Edits to a minibinder against TusB

The target is protein TusB from Candidatus Erwinia haradaeae.

Target sequence: MLHTISRSPFYCDFPAILRLMSAGDDVLLLEDGVLSAIQGAETLKGLLNIMISLYILKEDLIARGLLIYISPQAQVISYDGFIELKIQHAQQISW

Starting binder sequence: SNMTLEDRKREFFRILRDFERDVARAEREGGPGARARKRRLHRRFMRLIRALRERYLRAQANQ

Structure prediction before any mutation:
Amino acid sequence: MLHTISRSPFYCDFPAILRLMSAGDDVLLLEDGVLSAIQGAETLKGLLNIMISLYILKEDLIARGLLIYISPQAQVISYDGFIELKIQHAQQISW
Amino acid sequence: SNMTLEDRKREFFRILRDFERDVARAEREGGPGARARKRRLHRRFMRLIRALRERYLRAQANQ
Repeated sequence: MLHTISRSPFYCDFPAILRLMSAGDDVLLLEDGVLSAIQGAETLKGLLNIMISLYILKEDLIARGLLIYISPQAQVISYDGFIELKIQHAQQISW
Repeated sequence: SNMTLEDRKREFFRILRDFERDVARAEREGGPGARARKRRLHRRFMRLIRALRERYLRAQANQ
């Protein structure tokens, strides 16, 4: 399953979102959702504890000046990579 | 250039830690204005990291 997160983890009930994820799911961070993957942040610890694959759109990191702060445990992807990821999943949830 | 990349990263994480502490405090205090307080904290955080980026870029330009 693909989870797309476009809201800041500090604006939404992020723990509730995490409870709906399962090991082996893919998680894609877009827009302000990219704040979830800053290295050392508690939100990143929450994501990594679930054994998911974490992807972040490069364009949204660049727009926010965040690229240099992102954990190496997340995959930074291009827009083409984003399209490929969405094509690979029959079931998707947007948060 | 008297601001290194290491200086920028150190300051960024200081700003982040302060932001996380302030958000946690807003959550603990709760009440009818808690969401608005978190939104203001979030906007301030984004302004500070933009300002930090701008300071770094100016220092690199050595202008």

All structures and effects on binding described here are computer predictions, and none comes from a laboratory measurement.

The first design combines V23N and I49V. Val23, in the binder's first helix, grazes target Phe10, while Ile49, in its second helix, rests against target Leu66. Together the edits are predicted to improve binding greatly, and this design becomes the incumbent. Asn23 still only grazes Phe10, and Val49 lightly touches target Arg64, Gly65 and Leu66. Binder Glu20 now meets Phe10 and binder Phe45 meets target Leu35, while binder Phe13 leaves target Tyr69. The helices may be seated better, but neither edit can be credited alone.

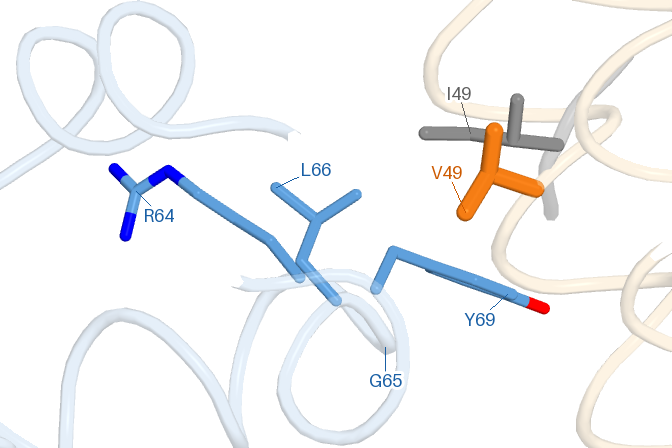
I49V beside target Arg64, Gly65, Leu66 and Tyr69, with the old side chain gray, the new one orange and target residues blue. Dashes in these pictures mark polar contacts in a single prediction; the text goes by what most predictions agree on, which may be fewer bonds.

R39L and F45V alter the second helix, where Arg39 lies against target Tyr11 and Phe45 against target Leu35. Following these edits, the binder is predicted to bind much more weakly than the incumbent. No reliable bound arrangement emerges. Shorter side chains may leave both target residues poorly covered, though the effects cannot be separated.

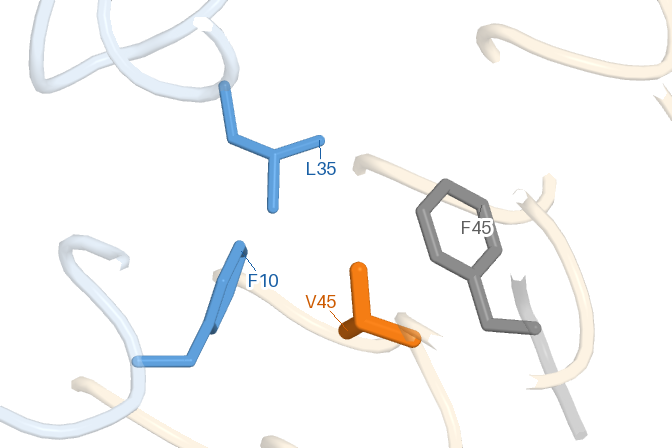
F45V with target Phe10 and Leu35.

H42F replaces a second-helix histidine that hydrogen-bonds to target Ser8 and sits against Ser8, Phe10 and Tyr11. The computed result is a large impairment of binding. Phe42 keeps these neighbors and adds target Asp32 and Leu35, but it cannot form the hydrogen bond. The added contact apparently fails to make up for the missing polar interaction.

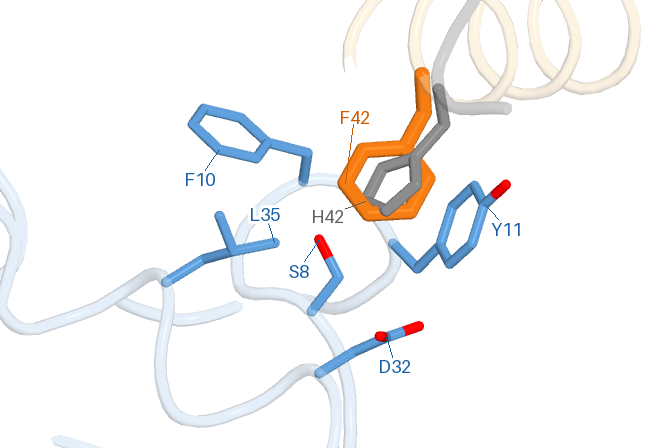
H42F among target Ser8, Phe10, Tyr11, Asp32 and Leu35.

E20D shortens a first-helix glutamate that leans on target Phe10. The edit is expected to impair binding severely. Asp20 hardly reaches the ring, and binder Lys9 and Phe13 lose contact with target Tyr69 and Ile38, respectively. Since the charge is unchanged, the loss likely reflects the shorter reach, or aspartate's poorer fit in a helix.

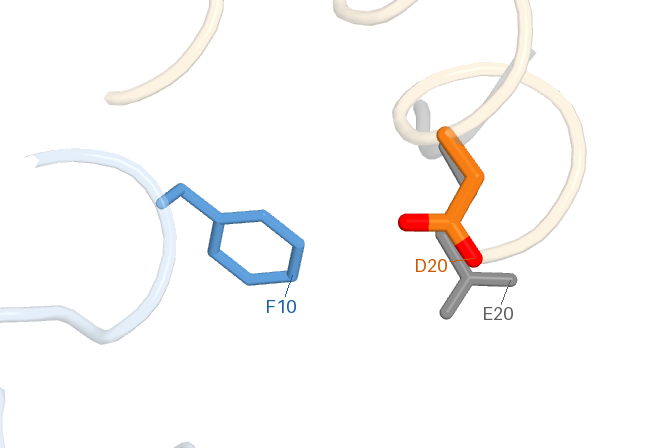
E20D next to target Phe10.

N23Y places a large aromatic residue where Asn23 grazes target Phe10. Following N23Y, predicted binding is far weaker. Tyr23 settles against Phe10 and hydrogen-bonds to its backbone, but binder Glu20 loses its contact with that residue. The bulky tyrosine may be crowding out a more useful neighbor.

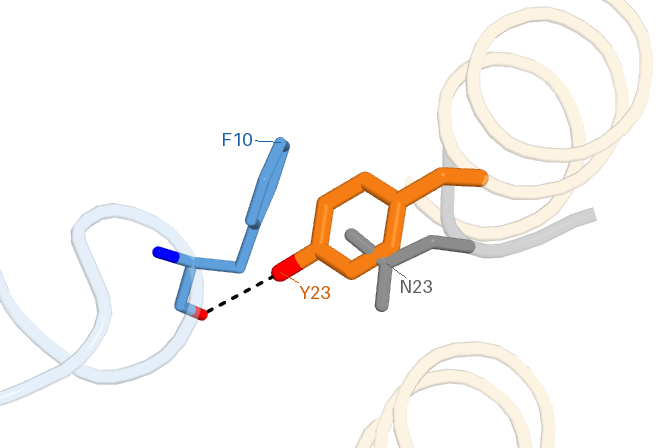
N23Y next to target Phe10.

R8V and F12L change the first helix. Arg8 contacts target Ile68 and hydrogen-bonds to Tyr69, and Phe12 nestles among target Ile38, Leu66 and Tyr69. The expected effect on binding is a large impairment. The complex cannot be modelled with confidence. Valine cannot make the side-chain hydrogen bond and leucine offers less surface than phenylalanine, so either edit could be responsible.

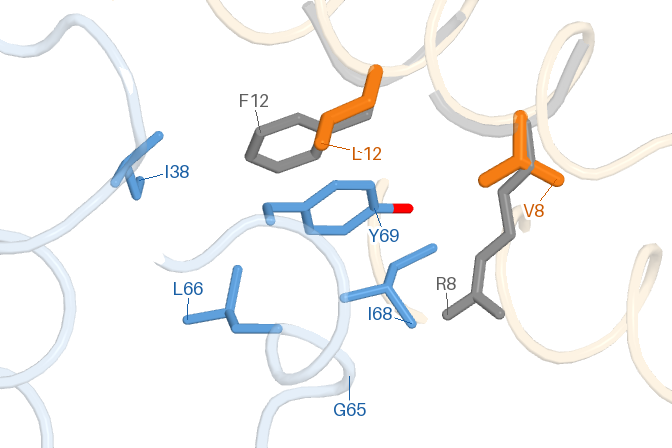
R8V and F12L, laid onto the earlier design's pose, with target Ile38, Gly65, Leu66, Ile68 and Tyr69.

L16F enlarges a first-helix leucine that only brushes target Ile38. The edit is predicted to improve binding, and the design becomes the incumbent. Phe16 spans target Phe10, Ile38 and Ala41, suggesting that it fills a hydrophobic space left open by leucine. Binder Phe13 shifts from Ile38 to target Gln39 and Tyr69, binder Asn23 closes on Phe10, and binder Phe45 leaves target Leu35.

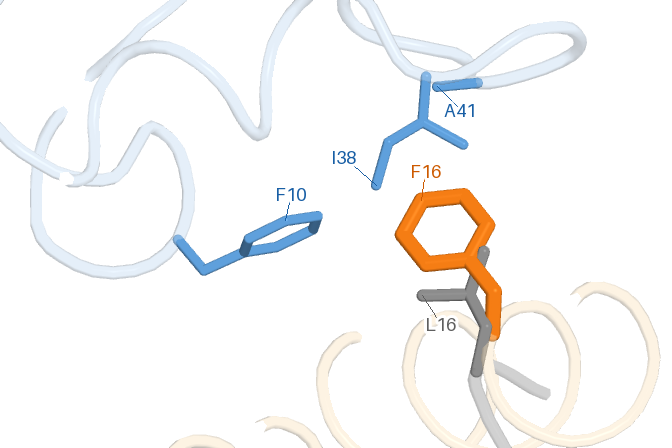
L16F with target Phe10, Ile38 and Ala41.

The next design pairs F19K in the first helix with R39Q in the second. Phe19 lies against target Phe10, and Arg39 against target Tyr11. With these edits, the binder is expected to bind more weakly than the incumbent. Both new residues keep those partners, but binder His42 loses its hydrogen bond to target Ser8 and its contact with Ser8 and Phe10. That disturbance, attributable to either edit, may outweigh a new hydrogen bond from binder Asn23 to the Phe10 backbone.

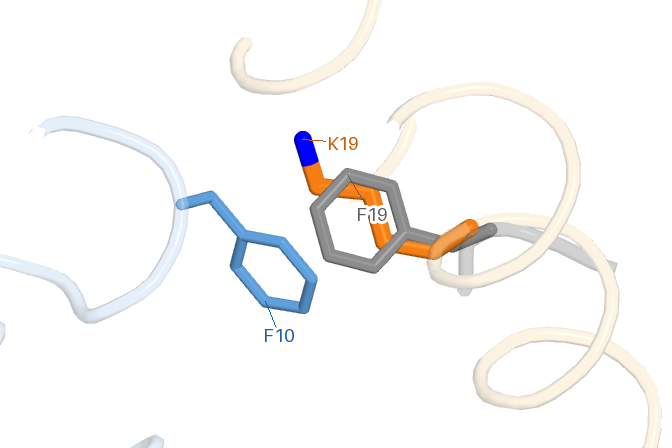
F19K next to target Phe10.

M46G removes a second-helix side chain that touches target Leu35 and Arg64. For predicted binding, it is roughly a wash, and the incumbent stays. Gly46 has no lasting contact with the target, and binder His42 also leaves Leu35. However, binder Phe45 returns to Leu35 and binder Lys38 reaches target Tyr11, which may compensate.

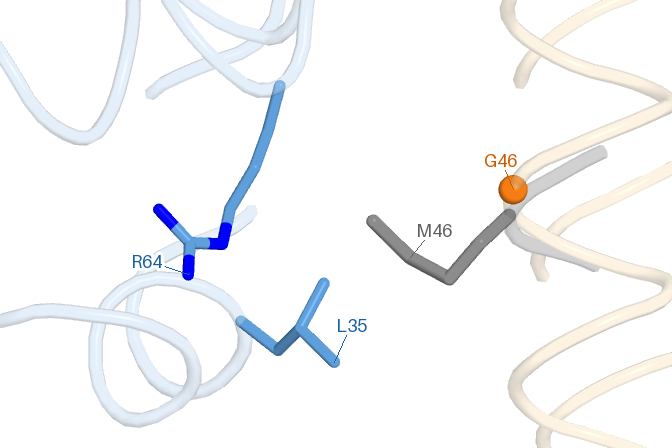
M46G with target Leu35 and Arg64.

F16L and H42S edit both helices. Phe16 covers target Phe10, Ile38 and Ala41, while His42 hydrogen-bonds to target Ser8 and also touches Phe10, Tyr11 and Leu35. The pair is predicted to impair binding greatly. The binder has no dependable placement on the target. Leucine at position 16 is already predicted to be less favorable, yet earlier designs dock with it, so the small serine likely adds to the loss.

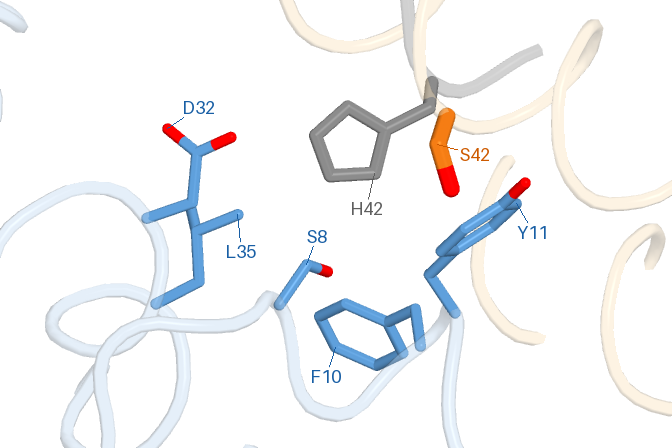
H42S among target Ser8, Phe10, Tyr11, Asp32 and Leu35.

F16R and E20R put two arginines in the first helix. Phe16 sits on target Phe10, Ile38 and Ala41, and Glu20 touches Phe10 and hydrogen-bonds to the backbone of target Glu42. Following these edits, modelled binding is weaker. Arg16 retains only Ile38, and Arg20 keeps Phe10 without the hydrogen bond. The second helix gains contacts, but binder Lys9 and Phe13 leave target Tyr69. A charge probably suits the hydrophobic site at position 16 poorly, although neither edit is tested alone.

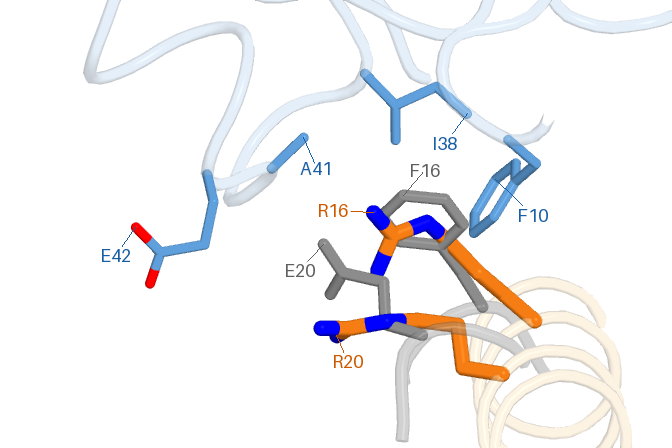
F16R and E20R with target Phe10, Ile38, Ala41 and Glu42.

F13L replaces a first-helix ring that rests on target Gln39 and Tyr69. The outcome is a predicted impairment of binding. Leu13 makes no sustained contact, binder Lys9 loses Tyr69, and binder Glu20 loses target Phe10, although binder Phe45 regains target Leu35. Leucine seems too short to bridge this gap and steady the helix.

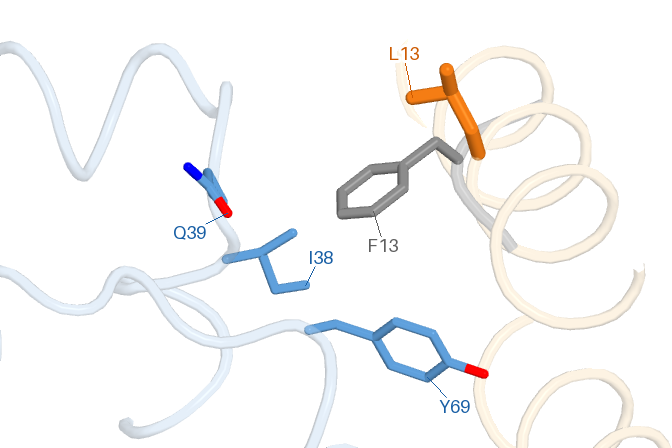
F13L with target Ile38, Gln39 and Tyr69.

R53I changes a second-helix arginine that lies against target Gly65. The edit is expected to impair binding. Ile53 touches the same glycine, so the contacts do not explain the result. The lost charge or isoleucine's lower helix propensity may play a part.

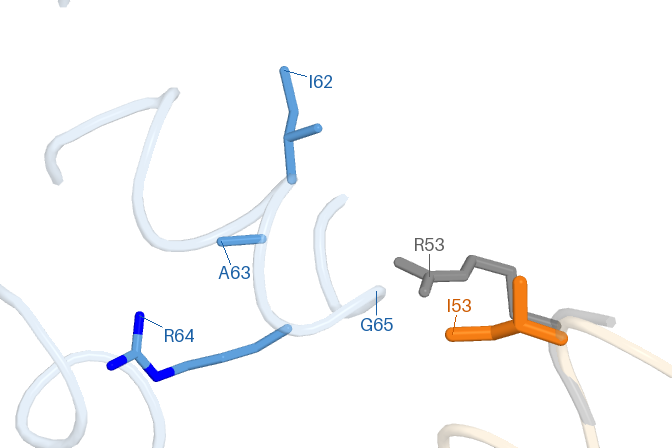
R53I near target Ile62, Ala63, Arg64 and Gly65.

N23M substitutes a flexible, nonpolar side chain for the asparagine now resting on target Phe10. Following N23M, the binder is predicted to bind about as strongly as before, and the incumbent is kept. Met23 preserves the Phe10 contact, which suggests that this position does not need a polar group.

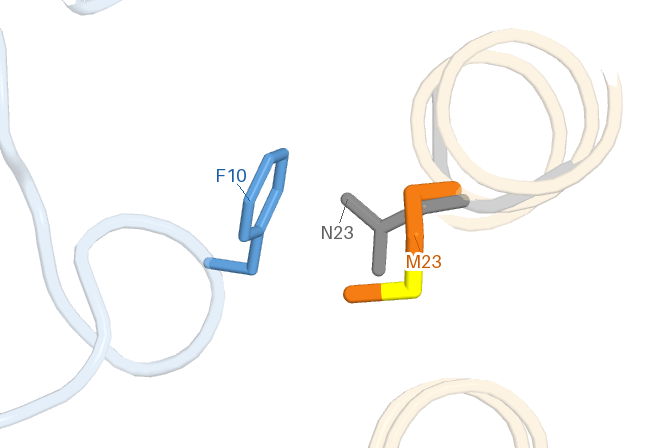
N23M next to target Phe10.

H42I puts a branched hydrocarbon in place of the histidine that hydrogen-bonds to target Ser8 and contacts Phe10, Tyr11 and Leu35. The computed effect on binding is an impairment. Ile42 retains only Tyr11, and binder Glu20 slips off Phe10. Taken with the phenylalanine and serine variants, this suggests that the site needs both histidine's reach and its hydrogen bonding.

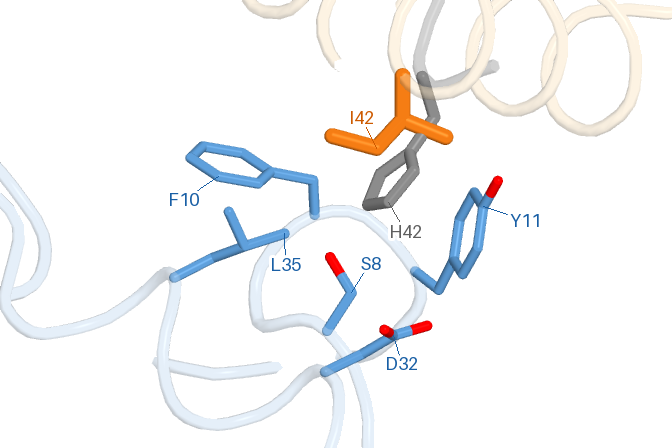
H42I among target Ser8, Phe10, Tyr11, Asp32 and Leu35.

N23H introduces a small ring where Asn23 touches target Phe10. It makes no real difference to predicted binding, and the incumbent stands. His23 keeps the contact and hydrogen-bonds to the Phe10 backbone. Tyrosine forms such a bond too, so the bond itself appears to add little. Histidine may be tolerated because it is small enough to leave binder Glu20 in place.

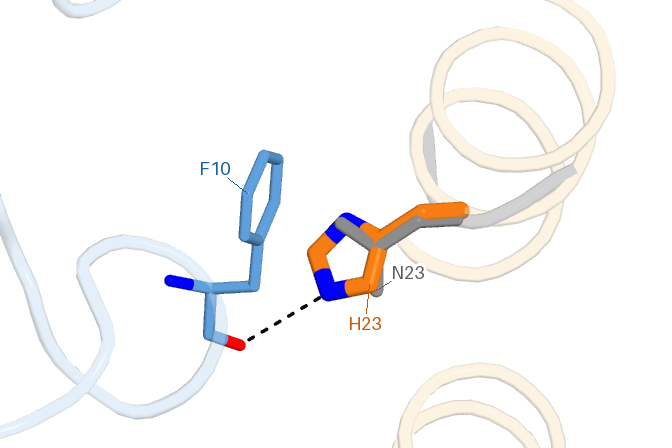
N23H next to target Phe10.

V49H replaces the second-helix valine that lightly touches target Arg64, Gly65 and Leu66. Following V49H, the binder is predicted to bind more strongly, and the design becomes the incumbent. His49 hydrogen-bonds to the Arg64 backbone and lies against Leu66 and target Tyr69, while binder His42 leaves target Leu35 and binder Met46 leaves Arg64. A polar ring likely suits this spot because it can cover nonpolar side chains and also engage the backbone, which valine and isoleucine side chains cannot do.

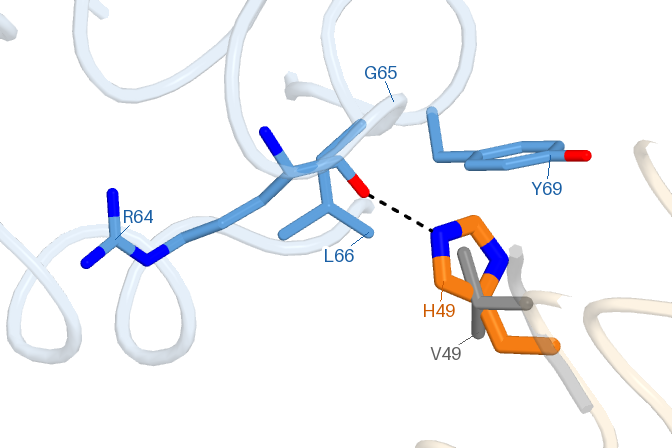
V49H with target Arg64, Gly65, Leu66 and Tyr69.

This last incumbent is the best design overall. It differs from the start by L16F, V23N and I49H, its interface is modelled with confidence, and its predicted binding is far stronger.

Final binder sequence: SNMTLEDRKREFFRIFRDFERDNARAEREGGPGARARKRRLHRRFMRLHRALRERYLRAQANQ

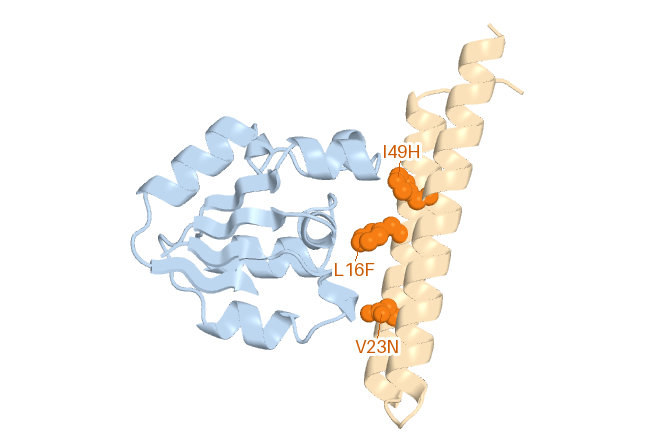
The final complex, with the target pale blue, the binder pale orange and side chains that differ from the start as orange spheres.

Against TusB, the predictions favor a first helix with an aromatic face. Binder Phe13 covers target Ile38, Gln39 and Tyr69, and binder Phe16 spans target Phe10, Ile38 and Ala41; leucine does worse at either position. Binder Phe12 and Phe19 extend this face, with Arg8 and Lys9 against target Ile68 and Tyr69, though the individual contributions of these residues are not isolated. Binder position 20 favors glutamate, which reaches target Phe10 and the Glu42 backbone. Position 23 accepts asparagine, methionine or histidine.

On the second helix, the predictions favor polar rings that both pack and hydrogen-bond: binder His42 at target Ser8, and binder His49 at the target Arg64 backbone. Binder Arg53 is preferred to isoleucine, and binder Arg39 on target Tyr11 is best retained, though it is only edited in pairs. The side chain of binder Met46 appears dispensable. The predictions argue against shrinking the first helix's aromatic residues or making them charged, shortening Glu20, placing tyrosine at position 23, or giving position 42 a purely nonpolar side chain.